Client: The target is a rubrerythrin diiron-binding domain-containing protein from an Altiarchaeales archaeon, possibly just one domain of it.

Target sequence: MEDKSNIIGIIFDFAIHLEEENHFFYNECALKVRDKEAKDMFNFLANEESKHRDIVINLKNKYLMDSDEEYQIGEIESGNISTEVIDKDEIVEKYDLLDVLNRAIYVEKQSIKLYKNLLNEEFPGYVKDALRRIIEEEERHLSILENEMKSVTDVGAFVDFREVTY

Starting 76-residue minibinder: MDDDIKRLIKLLIKIIFQDVMPRFGKRYRKFKDNEEEVRRALKKYIEKIEKKLSPKARELLKKFFEERLKEEEDEE

This is the structural model for those sequences.
């Protein structure tokens, strides 16, 4: 099925672009925040998104190689989401920080939704195993962010996310 | 395998709207000048995808794309 392989390849490209945008978002967050615990958290999340990007790239390459279909998708971009880079010259106020955390929570929820939708499709076991792992990691990221949102709301401060998420 | 292609096309359209709409979201963009940019970006994605699909799959793509656009208008 040539159509099936081409559609799936395009879907993988969207996932790859999503992870790239999330990586840039978290890097910009890390640059913007002055709080050490927040900076450490955003740097951690940025590195995690880069790992997920690489996983999906490998899934795409293996899947398309097995399908024996040529796929040229380099011209399809995810709509230049990278142009939404947060202005790093702005001072992060408590209210602005809550908006950044809400944006991060939204980002993780969107990633989970995407990968869960893909998990519902008929994929080889190696794809499903990777998707489940990514979903589990994204759910842990969501828990980290929700915990920090609560801490910032309740006491006005970030906490060491490593002490809570283990 | 018409059912598999239908399901995958619906999923693809769902993902396209998820990727584009958050920046130009229906509620956020309706009150601003960016609505035409969203439609233009969606058209570009559809055109590129059509090139990689059989005539039957292209018909399904157009059908489900139009259905999804109608759903976005109704969810206000």
């Amino acid at each position: 099925m040539e159509d099936k392989s081409n559609i799936i390849g395009i879907i993988f490209d969207f996932a790859i672009h999503l992870e790239e945008e999330n990586h840039f978002f978290y890097n910009e967050c890390a640059l913007k925040v002055r709080d050490k615990e927040a900076k450490d958290m955003f740097n951690f999340l940025a590195n995690e998104e880069s790992k997920h990007r690489d996983i999906v790239i490998n899934l795409k390459n293996k899947y398309l190689m097995d399908s024996d279909e040529e796929y040229q998708i380099g011209e399809i971009e995810s709509g230049n989401i990278s142009t939404e880079v947060i202005d790093k010259d702005e001072i992060v106020e408590k209210y602005d920080l809550l908006d950044v955390l809400n944006r991060a929570i939204y980002v993780e929820k969107q990633s989970i939704k995407l990968y869960k939708n893909l998990l519902n499709e008929e994929f080889p076991g190696y794809v499903k195993d990777a998707l489940r792992r990514i979903i589990e990691e994204e759910e842990r990221h969501l828990s980290i962010l929700e915990n920090e949102m609560k801490s910032v709301t309740d006491v006005g401060a970030f906490v060491d996310f490593r002490e809570v998420t283990y | 395998m018409d059912d598999d292609i239908k399901r995958l096309i619906k999923l693809l359209i769902k993902i396209i709207f998820q990727d584009v709409m958050p920046r130009f979201g229906k509620r956020y963009r309706k009150f601003k000048d960016n609505e035409e940019e969203v439609r233009r970006a969606l058209k570009k994605y559809i055109e590129k995808i059509e090139k990689k699909l059989s005539p039957k799959a292209r018909e399904l793509l157009k059908k489900f794309f139009e259905e999804r656009l109608k759903e976005e208008e109704d969810e206000e």

Where is the site?

Consultant: On a mostly helical surface, where target I7, I10, I11, F14 and L114 form a hydrophobic patch bordered by polar residues and loops. Nothing here is measured: the structures are computed, and so is every outcome. I label target residues as such; the rest are the binder's. Each variant is compared with the running best, initially your starting design.

Client: Does binding get worse or better with R23Q+L53I?

Consultant: Most likely neither, by prediction. R23, on helix 1, lies against target I81 and E84, while glutamine only grazes target N80. In the loop after helix 2, I53 keeps target I7 but loses target D3. The lost contacts seem dispensable.

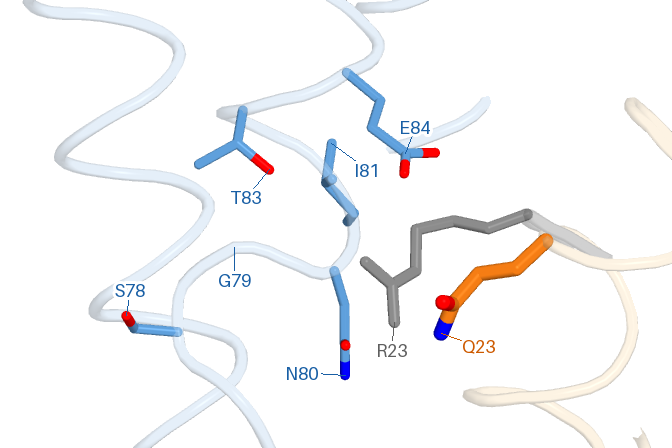
R23Q near target I81 and E84, with the old side chain gray, the new one orange and target residues blue. These views use one predicted model apiece and draw its polar contacts as dashes; the text follows the consensus of the predictions, so the two can differ.

Client: I only have budget for improvements. Does L11I+L12K+I49T qualify?

Consultant: It doesn't; predicted binding drops sharply, and no reliable pose emerges. L11 normally meets target I11, N117 and E121, L12 covers target I10 and F14, and I49 on helix 2 touches target I10. Putting a charge and a hydroxyl against that greasy patch is plausibly costly.

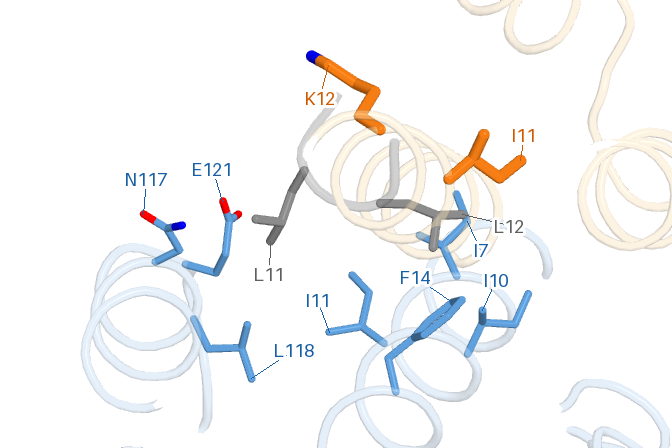
L11I and L12K laid onto the earlier pose, near target I10, I11 and F14.

Client: Quick question: does Y45A+K48S bind better?

Consultant: No, predicted binding stays about the same. Alanine gives up Y45's contacts with target F14 and I76 and its hydrogen bonds to the backbone of target E77 and G79. Position 48 hardly reaches the target either way. This part of helix 2 apparently contributes little.

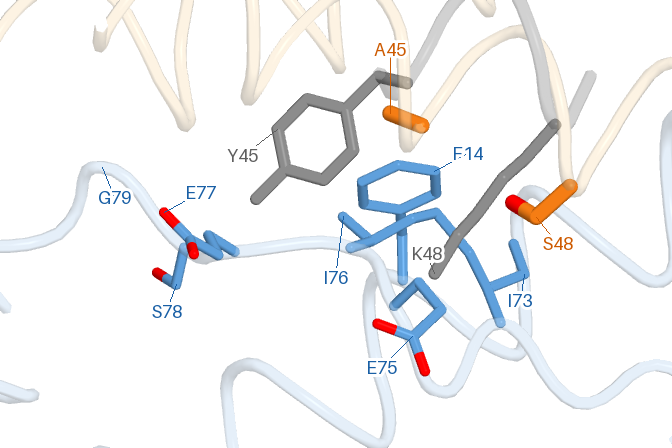
Y45A and K48S near target F14, I76 and E77.

Client: Does I5M+R7A+L8Y weaken or strengthen the grip?

Consultant: It weakens the predicted grip. Early in helix 1, M5 trades target K4 for target I7, and A7 loses the salt bridge to target E121. Y8 leaves target I7 and E121, reaching target F123 and hydrogen-bonding to target E122's backbone. The lost bridge or the bulkier ring could be responsible.

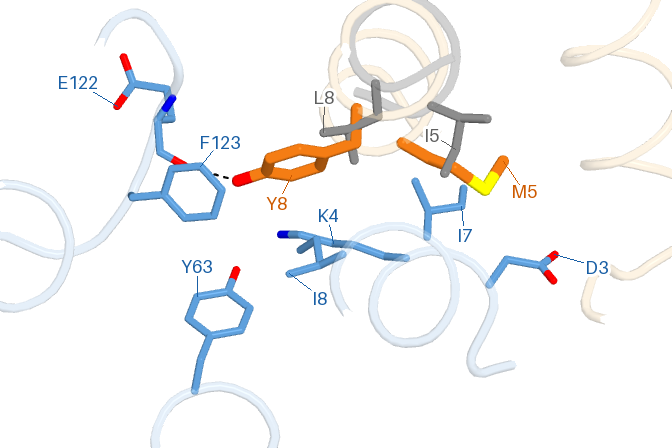
L8Y and I5M near target K4, I7 and F123.

Client: Assess whether K48M+L53N gains or loses affinity.

Consultant: It is predicted to lose affinity. M48 gains contact with target E75 and I76, but N53 only skims target D3, N6 and I7, and I5 loses target D3 and K4. A polar residue replacing leucine may loosen this end of the interface.

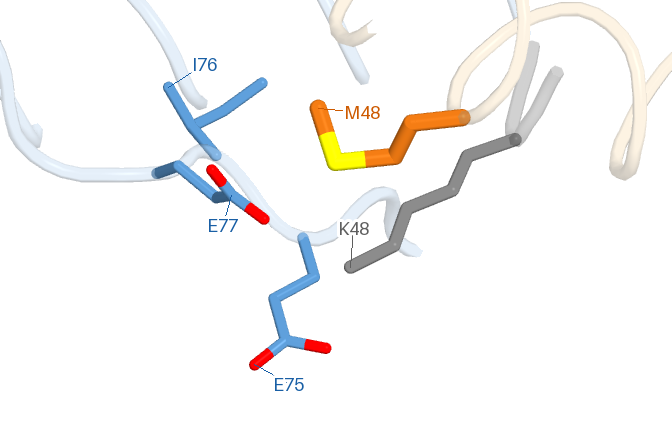
K48M beside target E75, I76 and E77.

Client: Does I15V+R23E hurt binding?

Consultant: No, predicted binding is essentially unchanged, though the pose moves. Mid-helix, the smaller V15 keeps target F14 and L114 but loses target I11, and E23 finds no stable partner. L12 loses target F14 while F24 gains target Y106, perhaps an even trade.

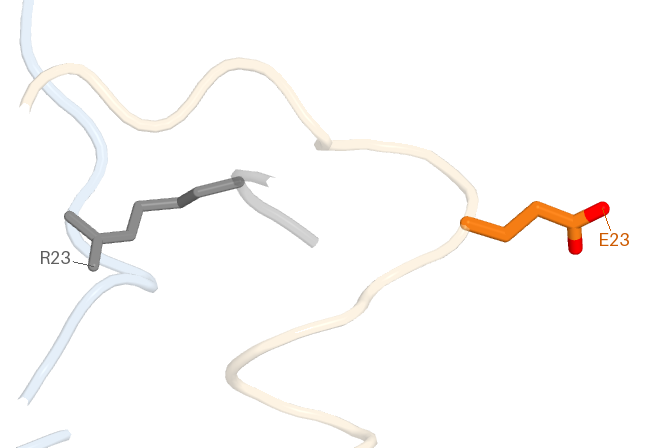
R23E with the old binder laid onto the new pose, and no target residue close enough to draw.

Client: Is R23Q+Y45A worse or better?

Consultant: Most likely neither, in the model. The binder repositions, and neither new side chain holds a lasting contact. Even together, the contacts that R23 and Y45 make with the target's loop region appear expendable.

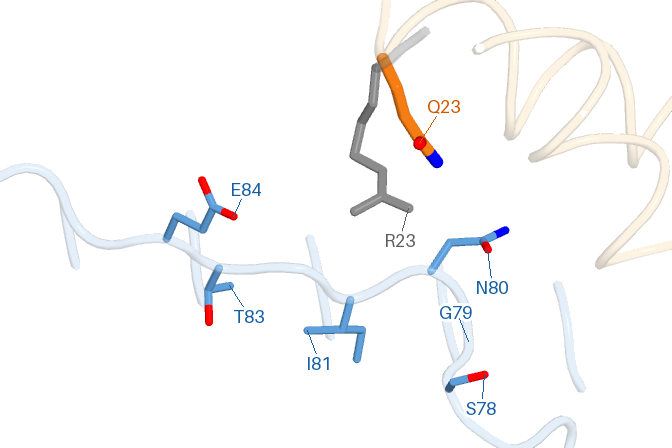
R23Q near target S78, I81 and E84.

Client: Does R7K+I15Y earn a place in my budget?

Consultant: It doesn't; predicted binding falls steeply. Lysine keeps the charge but not the salt bridge to target E121. Y15 loses target I11, reaches target L18 and hydrogen-bonds to target F14's backbone. The pose shifts, suggesting the ring is too large for the space between target F14 and L114.

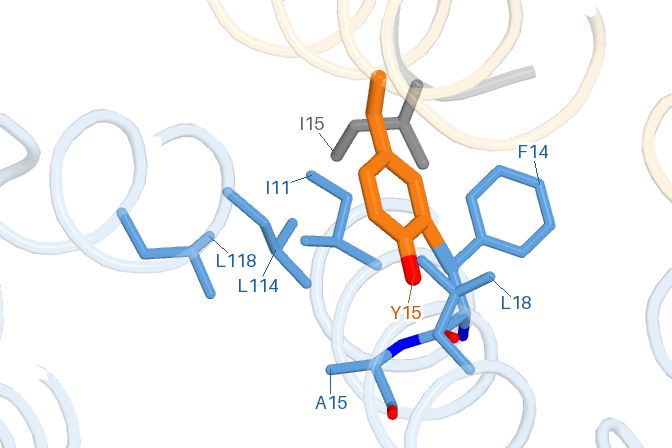
I15Y among target I11, F14, L18 and L114.

Client: Does L12F+D19T+Y45K make it bind better?

Consultant: No, it is predicted to bind worse. In a shifted pose, F12 swaps target F14 for target I11, which I15 loses. T19 touches target F14, where aspartate had no stable partner, and K45 moves from target F14 and I76 to target I81 and S82. Since position 45 tolerates alanine, I suspect crowding at 12, though lysine could carry its own cost.

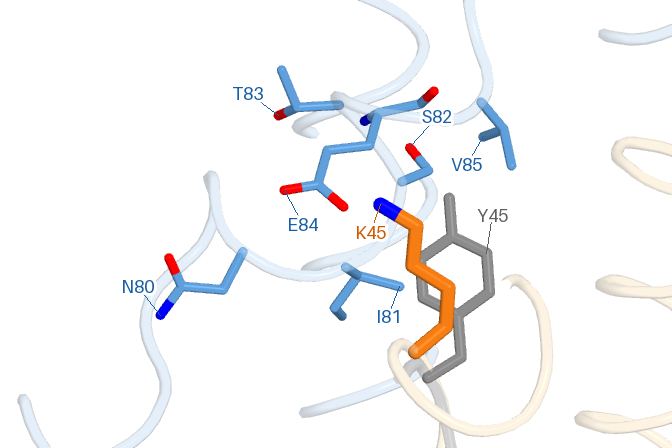
Y45K near target I81 and S82, with the old binder laid onto the new pose.

Client: What does I5Q+L11I+K52G do to the grip?

Consultant: It greatly weakens it, as modelled. Q5 only brushes the target's N-terminal residues. I11 keeps target E121 but loses target I11 and N117. G52 retains the backbone hydrogen bond to target N6 but loses target I10. Each thins the packing, and glycine may also destabilize the end of helix 2.

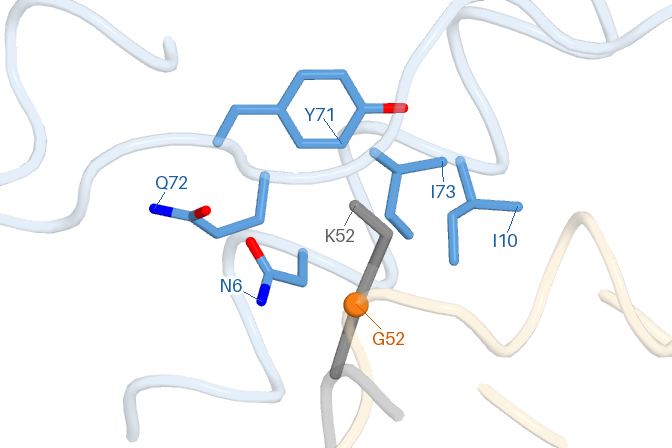
K52G near target N6 and I10.

Client: Is L12W+R23Y likely to gain or lose affinity?

Consultant: Likely to lose it, by prediction. W12 adds target I11 to leucine's partners, and Y23 moves to target L18 and E21, hydrogen-bonding to the latter. But the binder shifts, I16 loses target F14 and Y45 loses target I76. The large rings may gain contacts at their neighbours' expense.

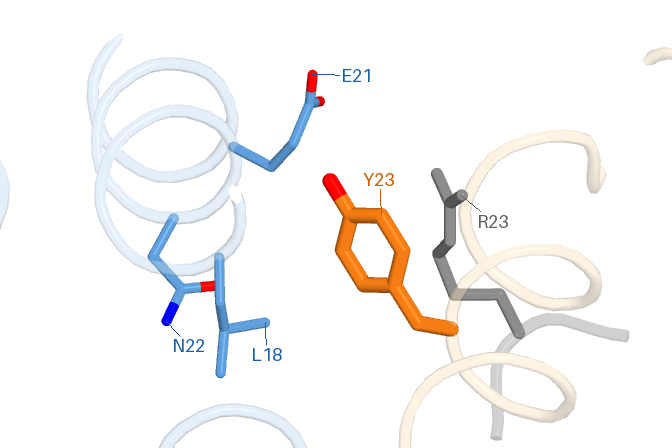
R23Y near target L18 and E21, with the old binder laid onto the new pose.

Client: Does P22A+L53I hurt binding?

Consultant: No, it is predicted to help, and becomes the running best. A22 keeps proline's contact with target Y106 and adds target Q110, while I53 only grazes target D3 and I7. Alanine restores a backbone NH and may regularize helix 1. L53I brought no gain alongside R23Q, which points toward P22A without isolating it.

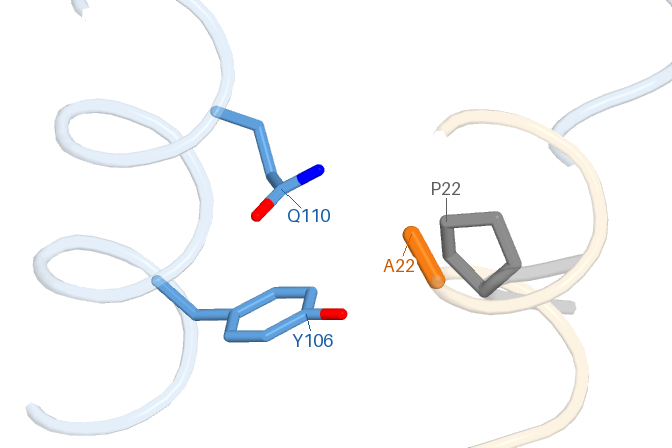
P22A beside target Y106 and Q110.

Client: On that new background, is I5T+K52R worse or better?

Consultant: Most likely neither, as computed. T5 touches target D3 and K4 more lightly than isoleucine. R52, long and positive like lysine, preserves the contact with target I10 and the backbone hydrogen bond to target N6.

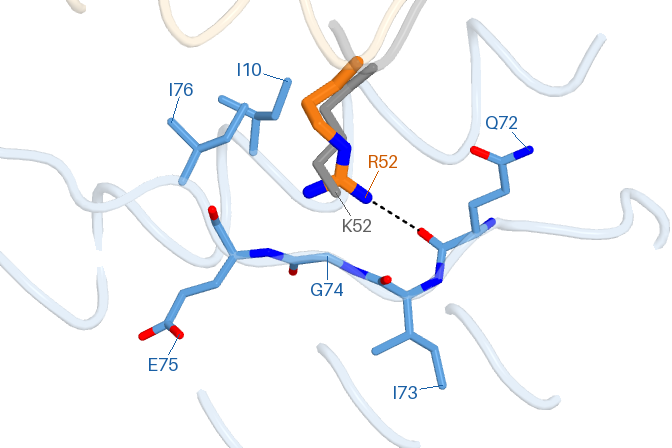
K52R near target I10, E75 and I76.

Client: Does I16Q+R23M qualify as an improvement?

Consultant: It doesn't; predicted binding collapses, with no dependable pose. In the running best, I16 rests on target F14, while R23 hydrogen-bonds to target S78's backbone and lies along target G79 to I81. Position 23 has tolerated losing arginine, so a polar amide against target F14 is the likelier cause.

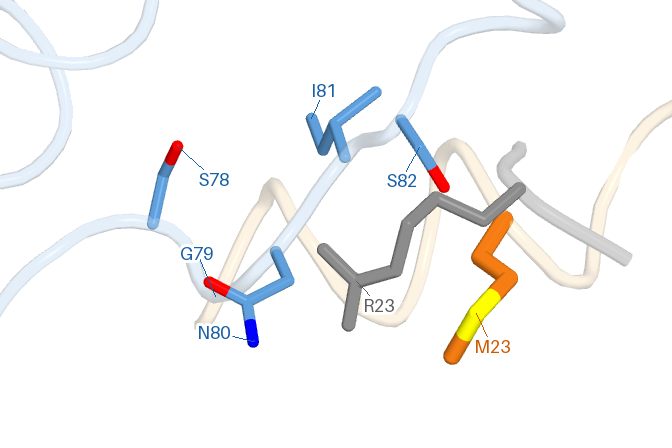
R23M laid onto the earlier pose, near target S78, G79 and I81.

Client: Does L8K+S54Y bind better?

Consultant: No, far worse in the prediction. K8 gains a salt bridge to target E121, but brings a charge beside target I7 and I8. Y54 lies against target D3, N6 and I7, replacing serine's hydrogen bonds to target D3 with a backbone bond to target N6. Either the charge or the lost anchor could outweigh the gains.

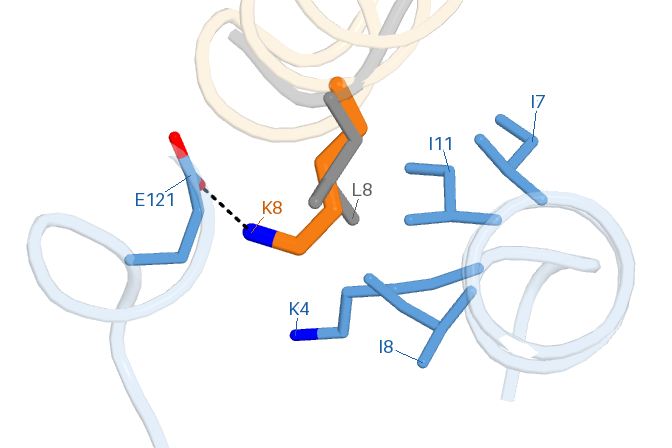
L8K near target I7, I8 and E121.

Client: Does I15V+R23Q weaken or strengthen the grip?

Consultant: It strengthens the predicted grip and becomes the running best. V15 again keeps target F14 and L114 and releases target I11. Q23 leaves target S78 to N80 for target H17 and E21, retaining target I81. D19 gains a hydrogen bond to target H17, and D4 no longer sits near the like-charged target E122. Both substitutions appeared in neutral variants earlier, so the gain may depend on their pairing or on P22A+L53I.

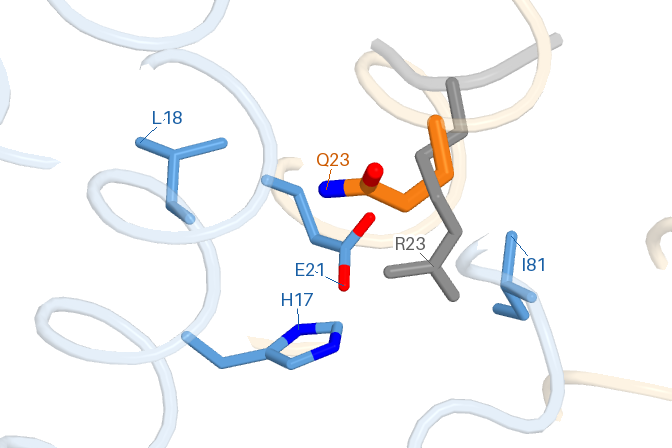
R23Q near target H17, E21 and I81, with the old binder laid onto the new pose.

Client: Assess Q18N+D19V+K52R.

Consultant: It is predicted to gain affinity and takes over as the running best. N18 keeps target K113 and L114 and adds hydrogen bonds to target Q110 and N117. V19 gives up target H17 and L18 but offers target F14 a nonpolar neighbour. R52 adds a salt bridge to target D13, absent in its earlier neutral variant. All look complementary, and none can be credited alone.

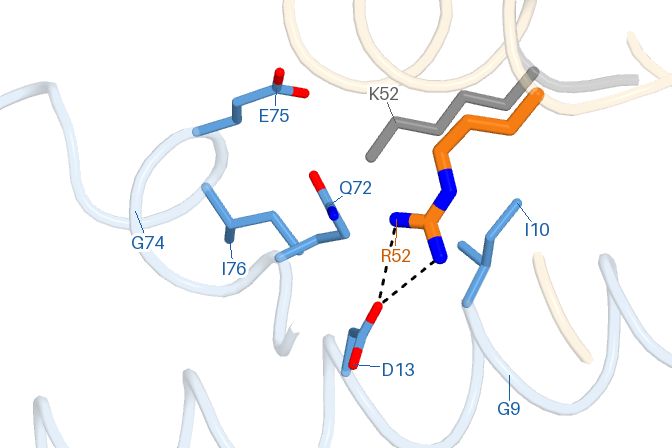
K52R near target I10 and D13.

Client: Does R7Y+L12R+A22L hurt binding?

Consultant: Yes, severely, according to the prediction, which finds no trustworthy pose. Y7 cannot form the salt bridge to target E121, and L22 adds bulk by target Q110. R12 puts a charge where leucine nestles among target I7, I10, I11 and F14, probably the largest cost.

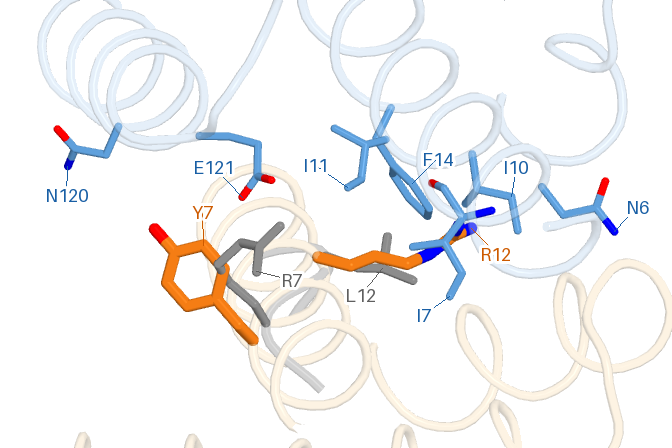
L12R and R7Y laid onto the earlier pose, near target I10, F14 and E121.

Client: Which design is best overall?

Consultant: The one carrying I15V+Q18N+D19V+P22A+R23Q+K52R+L53I. It is predicted to bind far better than the start, with a confidently modelled interface.

Its sequence: MDDDIKRLIKLLIKVIFNVVMAQFGKRYRKFKDNEEEVRRALKKYIEKIEKRISPKARELLKKFFEERLKEEEDEE

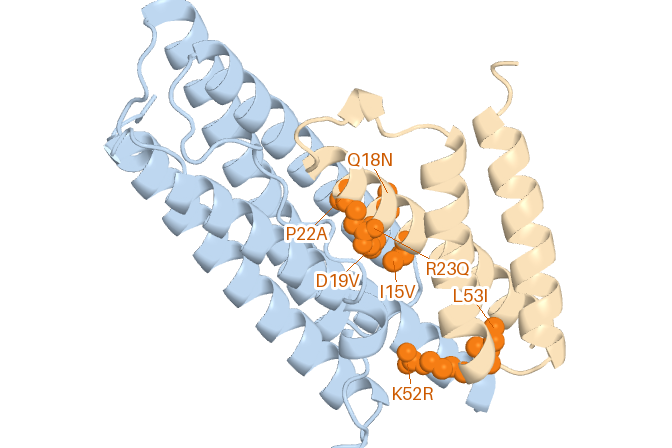
The whole final complex, target pale blue and binder pale orange, with changed side chains as orange spheres.

Client: What does this target want from a binder?

Consultant: The substitutions always come in groups, so these are inferences. The predictions favor an aliphatic face on helix 1, with L8, L11, L12, V15, I16 and V19 covering target I7, I10, I11, F14 and L114. Around it they favor polar partners: R7 for target E121, N18 for target Q110 and N117, Q23 for target H17 and E21, R52 for target D13, and S54 for target D3. Alanine seems preferable to proline at 22, and Y45 looks dispensable in the starting design.

They disfavor charged or polar residues at 8, 12 and 16, aromatic rings at 8, 12 and 15, isoleucine at 11, glycine at 52, asparagine at 53, and replacing R7. On the hydrophobic patch, fit appears to matter more than extra bulk.